# Designing an antibody against a glutaredoxin family protein

A surface that mixes charged side chains, hydrophobic patches and exposed backbone poses a problem of compensation: burying nonpolar atoms pays, but every polar group stripped of water needs a new partner. This site, on a glutaredoxin family protein from a Chloroflexota bacterium, presented that mixture to an antibody Fv. All structures and binding effects described here were computed, and none was measured.

Target sequence: MALQPHPGTLLLYRRTDCTLCDEARILVQAALEQRVLRGESAVSVREVDVASDAELERRFGASVPVLSIDGMELGLAVSGRQIQAFLDRALGRAV

Starting antibody: VH: QVQLQESGPELVKPGASVKISCKASGYTFTKYEMSWVKQSNGKSLEWIGIILPKSGGTNYNQKFKGKATLTVDQASSTAYMQLNSLTSEDSAVYYCVRMDQGQGVLDYWGQGTTLTVSS VL: DIVLTQSPSSIYASLGERVTLTCKASQDITDLFNWFQQKPGKSPKTLIYRSDRLLDGVPSRFSGGGSGQDYSLTISSLEFEDIGIYYCLQLSPNTYTFGGGTRLEIK

Residues are numbered sequentially along each chain, not by an antibody convention.

At the start, heavy-chain CDR-H3 hydrogen-bonded to target Thr19, Leu20, Ala62 and Val64, while CDR-H2 lay against target Glu57, Gly61 and Ala62. Light-chain Leu32 covered a hydrophobic patch formed by target Leu20, Leu76 and Val78. Salt bridges joined heavy-chain Glu33 to target Arg15, light-chain Asp28 to target Arg81, and light-chain Arg50 and Arg53 to target Glu23.

Each trial edited the incumbent, the best design so far, and was compared with it.

## Trial 1: heavy-chain Gly102→Tyr

Heavy-chain Gly102→Tyr, in CDR-H3, was predicted to bind far worse and was discarded. The glycine had made backbone-to-backbone hydrogen bonds with target Thr19 and Leu20; with tyrosine, the complex could not be modelled reliably. Such bonds require the chains to approach closely, which probably left no room for a ring.

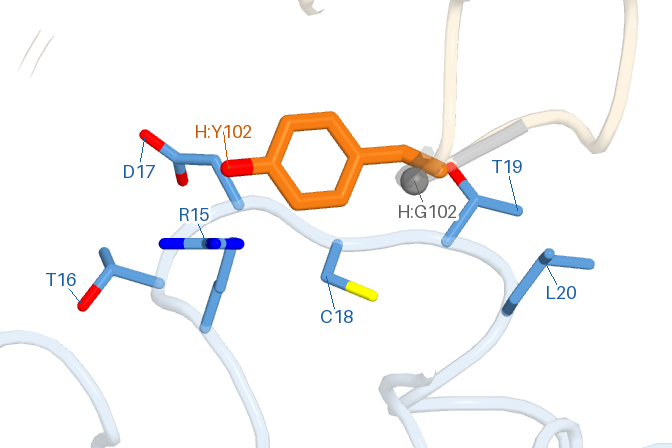
Heavy-chain Gly102→Tyr beside target Arg15 through Leu20, with the old side chain gray, the new one orange and target residues blue. These views use one predicted model apiece and draw its polar contacts as dashes; the text follows the consensus of the predictions, so the two can differ.

## Trial 2: heavy-chain Pro53→Thr

Heavy-chain Pro53→Thr, in CDR-H2, brought a large predicted gain and became the incumbent. Neither residue held a lasting contact with the target, and heavy-chain Gln101 even lost its contacts with target Ala62 and its backbone bond to Val64. The contacts did not explain the gain. Proline restricts the backbone, so replacing it may have let the loop settle differently.

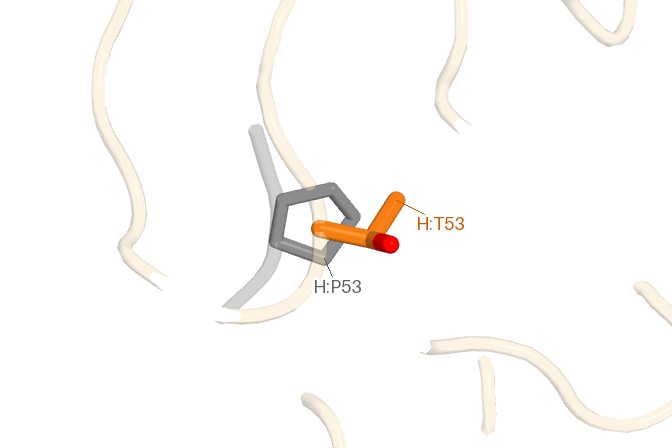
Heavy-chain Pro53→Thr, with no target residue near enough to draw.

## Trial 3: light-chain Leu55→Met

Light-chain Leu55→Met, in CDR-L2, left computed binding about the same and was not kept. One hydrophobic side chain replaced another, and neither engaged the target consistently.

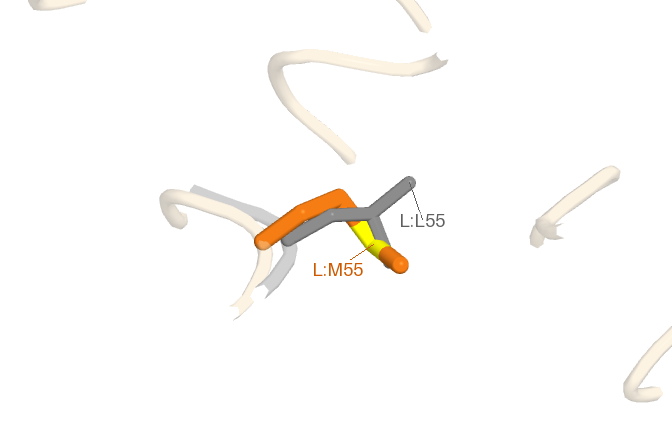
Light-chain Leu55→Met, with no target residue within drawing range.

## Trial 4: light-chain Ser92→Tyr

With light-chain Ser92→Tyr, in CDR-L3, computed binding went down sharply, and the incumbent stood. Serine had only grazed target Leu76, whereas tyrosine rested against target Gln82 and hydrogen-bonded to it. Heavy-chain Gln101 also recovered target Ala62. However, light-chain Thr30 lost target Ser79, light-chain Pro93 lost target Gly75, and heavy-chain Ser55 lost target Glu57. The ring apparently won its contacts by shifting the wider interface.

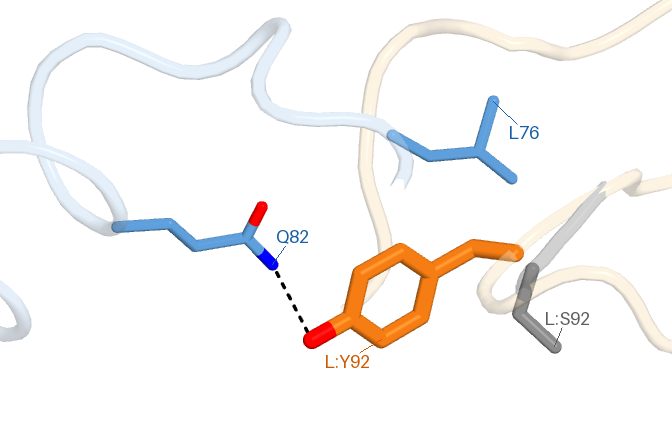
Light-chain Ser92→Tyr with target Leu76 and Gln82.

## Trial 5: heavy-chain Ile50→Arg/light-chain Leu91→Ile

Heavy-chain Ile50→Arg/light-chain Leu91→Ile was predicted to be damaging and was dropped. In CDR-H2, arginine turned a marginal contact with target Ala62 into a firmer one, while the CDR-L3 isoleucine, like leucine, only brushed target Leu76. Heavy-chain Gln101 again reached target Ala62, but the contacts of heavy-chain Ser55 with target Glu57 and light-chain Pro93 with target Gly75 disappeared. Placing a charge beside alanine may have been costly, though neither edit was tested alone.

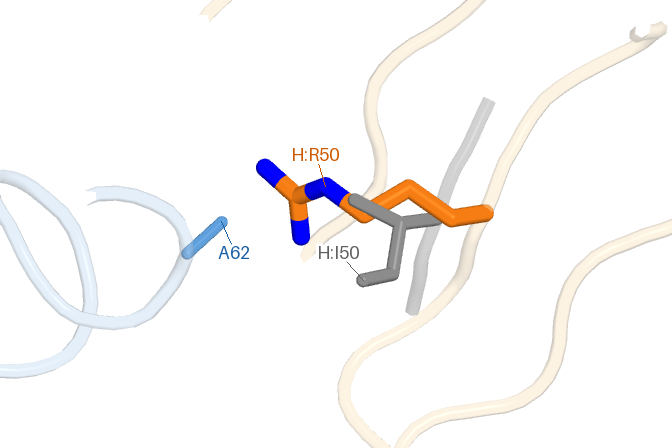
Heavy-chain Ile50→Arg with target Ala62.

## Trial 6: heavy-chain Gln101→Leu/light-chain Arg50→Asn

Heavy-chain Gln101→Leu/light-chain Arg50→Asn produced a large predicted loss and was rejected. The CDR-H3 glutamine had hydrogen-bonded to target Arg15 and the Gly61 backbone while touching Val64. The CDR-L2 arginine had lain along target Leu20 and paired with Glu23. No dependable arrangement emerged for the variant. Leucine's side chain cannot hydrogen-bond and asparagine cannot form a salt bridge, so either edit could have contributed.

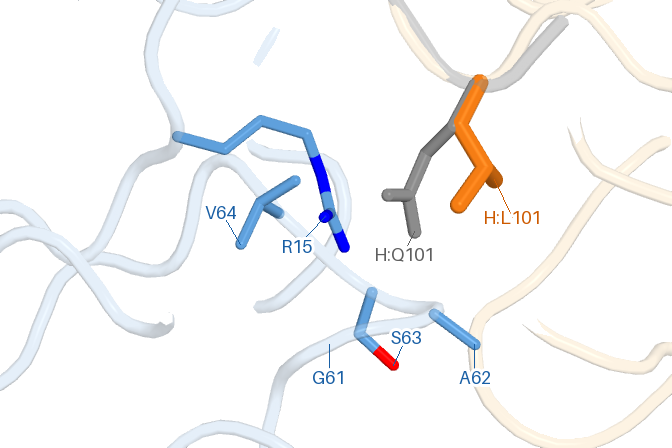
Heavy-chain Gln101→Leu with target Arg15 and Gly61 through Val64.

## Trial 7: light-chain Thr30→Val

Light-chain Thr30→Val, in CDR-L1, was predicted to bind worse and was set aside. Threonine had contacted target Val78 and Ser79; valine kept only Val78. Because the two side chains are similar in shape, the hydroxyl probably suited this partly polar edge better than a methyl.

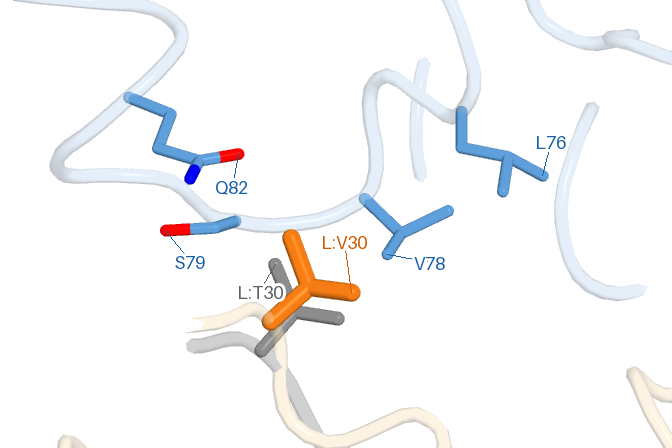
Light-chain Thr30→Val with target Leu76, Val78, Ser79 and Gln82.

## Trial 8: heavy-chain Gly57→Phe

Computed binding went up with heavy-chain Gly57→Phe, in CDR-H2, making it the new incumbent. Glycine had offered no sustained contact, but the ring lay against target Glu57 and Arg58, and heavy-chain Leu52 regained target Glu57. Charged side chains have nonpolar stems, and these helical residues plausibly gave the ring a surface to cover.

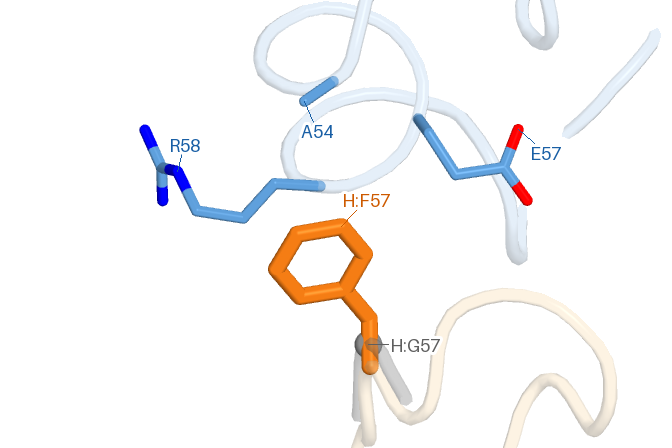
Heavy-chain Gly57→Phe with target Ala54, Glu57 and Arg58.

## Trial 9: heavy-chain Leu52→Phe/Ser55→Ala

Heavy-chain Leu52→Phe/Ser55→Ala, both in CDR-H2, was predicted to be severely damaging and was not retained. Phenylalanine kept leucine's contacts with target Gly61 and Ala62 but exchanged Glu57 for Arg15. Alanine touched target Glu57, as serine had. Elsewhere, heavy-chain Gln101 traded contact with target Val64 for Ala62, and light-chain Pro93 lost target Gly75. The ring may have been too bulky, although the lost hydroxyl could also have mattered.

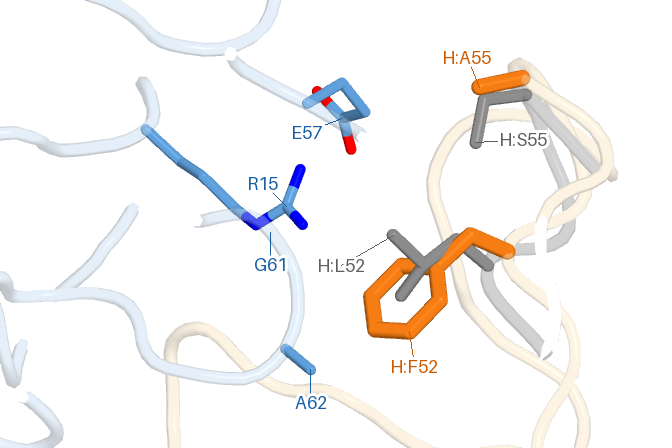
Heavy-chain Leu52→Phe/Ser55→Ala with target Arg15, Glu57, Gly61 and Ala62.

## Trial 10: heavy-chain Gln101→Thr

Heavy-chain Gln101→Thr was predicted to be tolerated, with no clear advantage, so glutamine stayed. The shorter threonine gave up the hydrogen bonds to target Arg15 and Gly61 and only skimmed the surface. Heavy-chain Ile50 gained contact with target Ala62, while heavy-chain Ser55 lost target Glu57. Glutamine's bonds thus seemed dispensable, perhaps because they did little more than replace bonds to water.

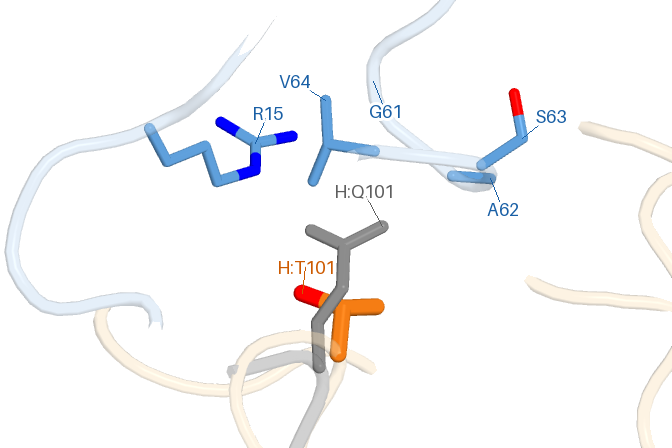
Heavy-chain Gln101→Thr with target Arg15 and Gly61 through Val64.

## Trial 11: heavy-chain Ile50→Phe/light-chain Leu32→Met

Heavy-chain Ile50→Phe/light-chain Leu32→Met was predicted to bind much worse and was abandoned. Isoleucine had scarcely reached target Ala62, while the CDR-L1 leucine had covered target Leu20, Leu76 and Val78. The variant's placement was too uncertain to assign contacts. Crowding by the ring or a poorer fit of flexible methionine could each have been responsible.

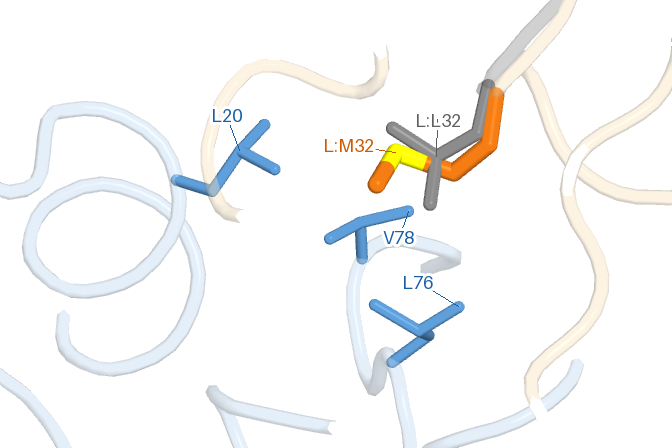
Light-chain Leu32→Met, overlaid on the earlier design's pose, with target Leu20, Leu76 and Val78.

## Trial 12: heavy-chain Ile50→Ser/light-chain Leu91→Asn

Heavy-chain Ile50→Ser/light-chain Leu91→Asn gave a predicted loss, leaving the incumbent in place. Serine lost the faint contact with target Ala62, asparagine stayed at the fringe of target Leu76, and heavy-chain Ser55 lost target Glu57. The original hydrophobic residues may have supported the antibody's own loops, but their roles were not separated.

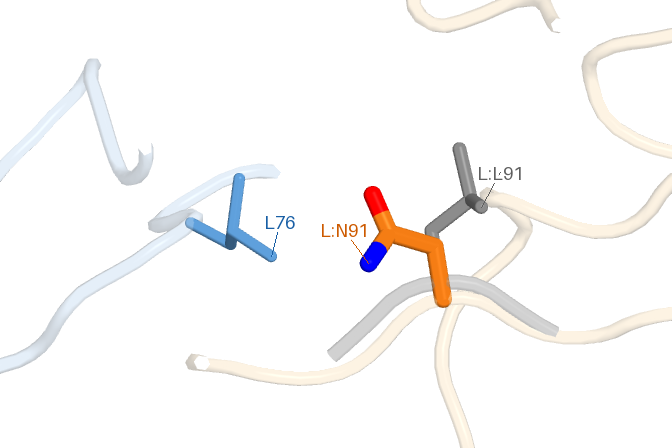
Light-chain Leu91→Asn with target Leu76.

## Trial 13: heavy-chain Phe57→Ser/Gln103→Asn

Computed binding went down with heavy-chain Phe57→Ser/Gln103→Asn, and neither edit was kept. Serine made only glancing contact with target Glu57 and Arg58, where the ring had rested. In CDR-H3, asparagine lost glutamine's hydrogen bond and close contact with target Thr19. Both replacements appeared too short, though their shares of the loss were unknown.

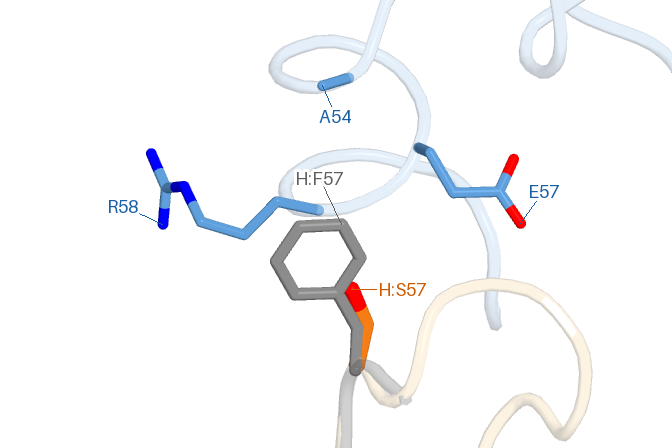
Heavy-chain Phe57→Ser with target Ala54, Glu57 and Arg58.

## Trial 14: heavy-chain Gly102→Ser/light-chain Ile29→Thr

Heavy-chain Gly102→Ser/light-chain Ile29→Thr was predicted to be advantageous, and the pair entered the incumbent. Serine kept glycine's backbone bond to target Leu20 and used its hydroxyl to reach the backbone of target Asp17 and Thr19. Unlike tyrosine, it was apparently small enough to fit.

In CDR-L1, isoleucine had made no stable contact, but the threonine's backbone hydrogen-bonded to target Arg81 and Gln82. Light-chain Asp31 gained a salt bridge to target Arg81, while light-chain Thr30 lost target Val78 and light-chain Arg53 lost its bridge to target Glu23. Neither edit could be credited alone.

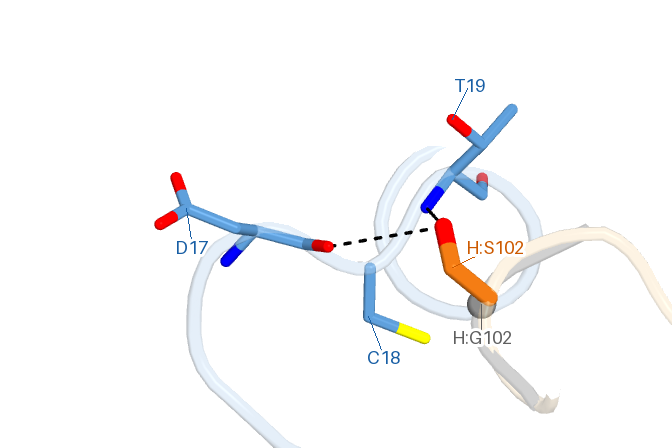
Heavy-chain Gly102→Ser with target Asp17, Cys18 and Thr19.

## Trial 15: light-chain Pro93→Ser

Light-chain Pro93→Ser, in CDR-L3, made little predicted difference and was not adopted. Proline had touched target Gly75 and Leu76, and serine retained only Gly75, suggesting that this contact with Leu76 contributed little.

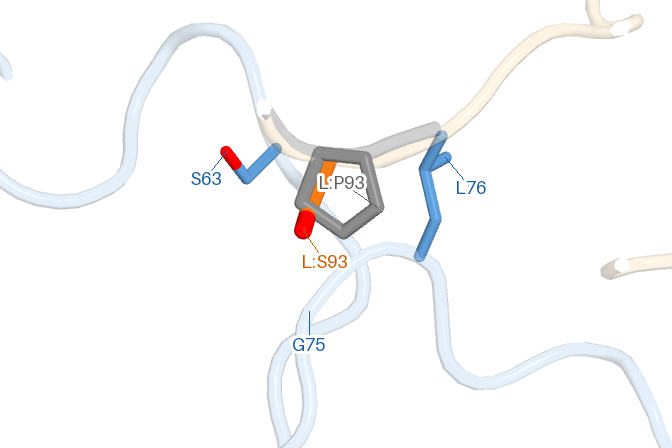
Light-chain Pro93→Ser with target Ser63, Gly75 and Leu76.

## Trial 16: heavy-chain Leu52→Tyr

Heavy-chain Leu52→Tyr caused a large predicted loss and was discarded. Leucine had spanned target Glu57, Gly61 and Ala62, but tyrosine met only Ala62. Heavy-chain Ser55 lost target Glu57, and heavy-chain Ser102 lost its bonds to target Asp17 and Thr19. Together with the phenylalanine variant, this suggested that a ring here disturbed the fit well beyond its own position.

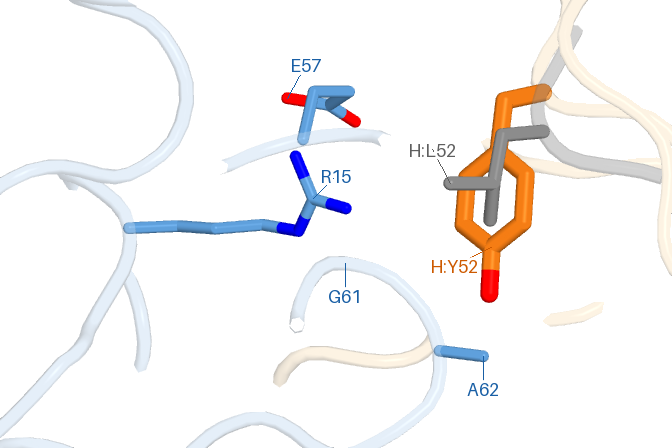
Heavy-chain Leu52→Tyr with target Arg15, Glu57, Gly61 and Ala62.

## Trial 17: heavy-chain Phe57→Tyr

With heavy-chain Phe57→Tyr, computed binding held roughly level, so phenylalanine remained. Both rings lay against target Glu57 and Arg58, and the added hydroxyl found no bonding partner on the target. The ring itself seemed to be what counted.

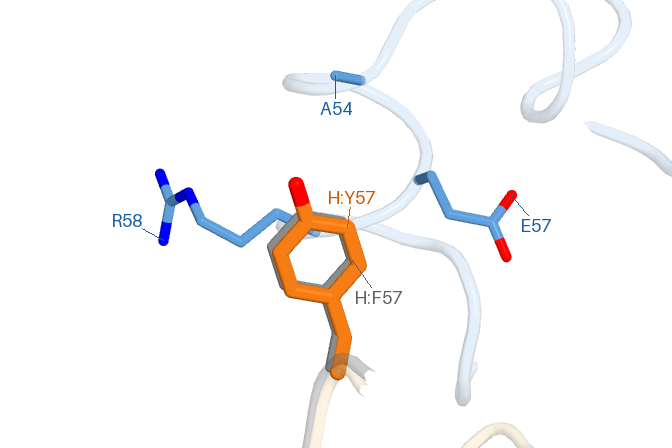
Heavy-chain Phe57→Tyr with target Ala54, Glu57 and Arg58.

## The resulting design

The best design came from trial 14 and carried heavy-chain Pro53→Thr/Gly57→Phe/Gly102→Ser with light-chain Ile29→Thr. It was predicted to bind far better than the starting antibody, and its interface was modelled with confidence.

Final antibody: VH: QVQLQESGPELVKPGASVKISCKASGYTFTKYEMSWVKQSNGKSLEWIGIILTKSGFTNYNQKFKGKATLTVDQASSTAYMQLNSLTSEDSAVYYCVRMDQSQGVLDYWGQGTTLTVSS VL: DIVLTQSPSSIYASLGERVTLTCKASQDTTDLFNWFQQKPGKSPKTLIYRSDRLLDGVPSRFSGGGSGQDYSLTISSLEFEDIGIYYCLQLSPNTYTFGGGTRLEIK

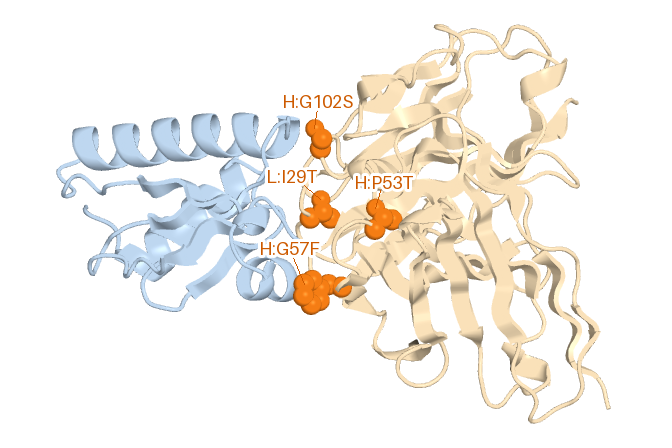
The final complex, with the target pale blue, the antibody pale orange and side chains that differ from the start as orange spheres.

## What this target wants from a binder

Along the target's Glu57–Ala62 stretch, the predictions favored leucine at heavy-chain 52 and an aromatic ring at heavy-chain 57. Threonine was strongly preferred to proline at heavy-chain 53, despite making no lasting contact. The target backbone at Asp17–Leu20 suited a small residue at heavy-chain 102, with serine in the best design and heavy-chain Gln103 bonding to target Thr19 alongside. Heavy-chain 101 accepted glutamine or threonine.

The favored design covered the target's hydrophobic patch with light-chain Leu32 and matched its charges: light-chain Arg50 faced target Glu23, and light-chain Asp28 and Asp31 faced target Arg81, which the backbone of light-chain Thr29 also reached. None of these positions was tested alone.

The predictions argued against tyrosine at heavy-chain 52, heavy-chain 102 or light-chain 92, against valine at light-chain 30, and against every paired edit that replaced heavy-chain Ile50. Overall, they favored added bulk where it covered new surface without dislodging neighbouring contacts, and small polar groups where the chains already lay close.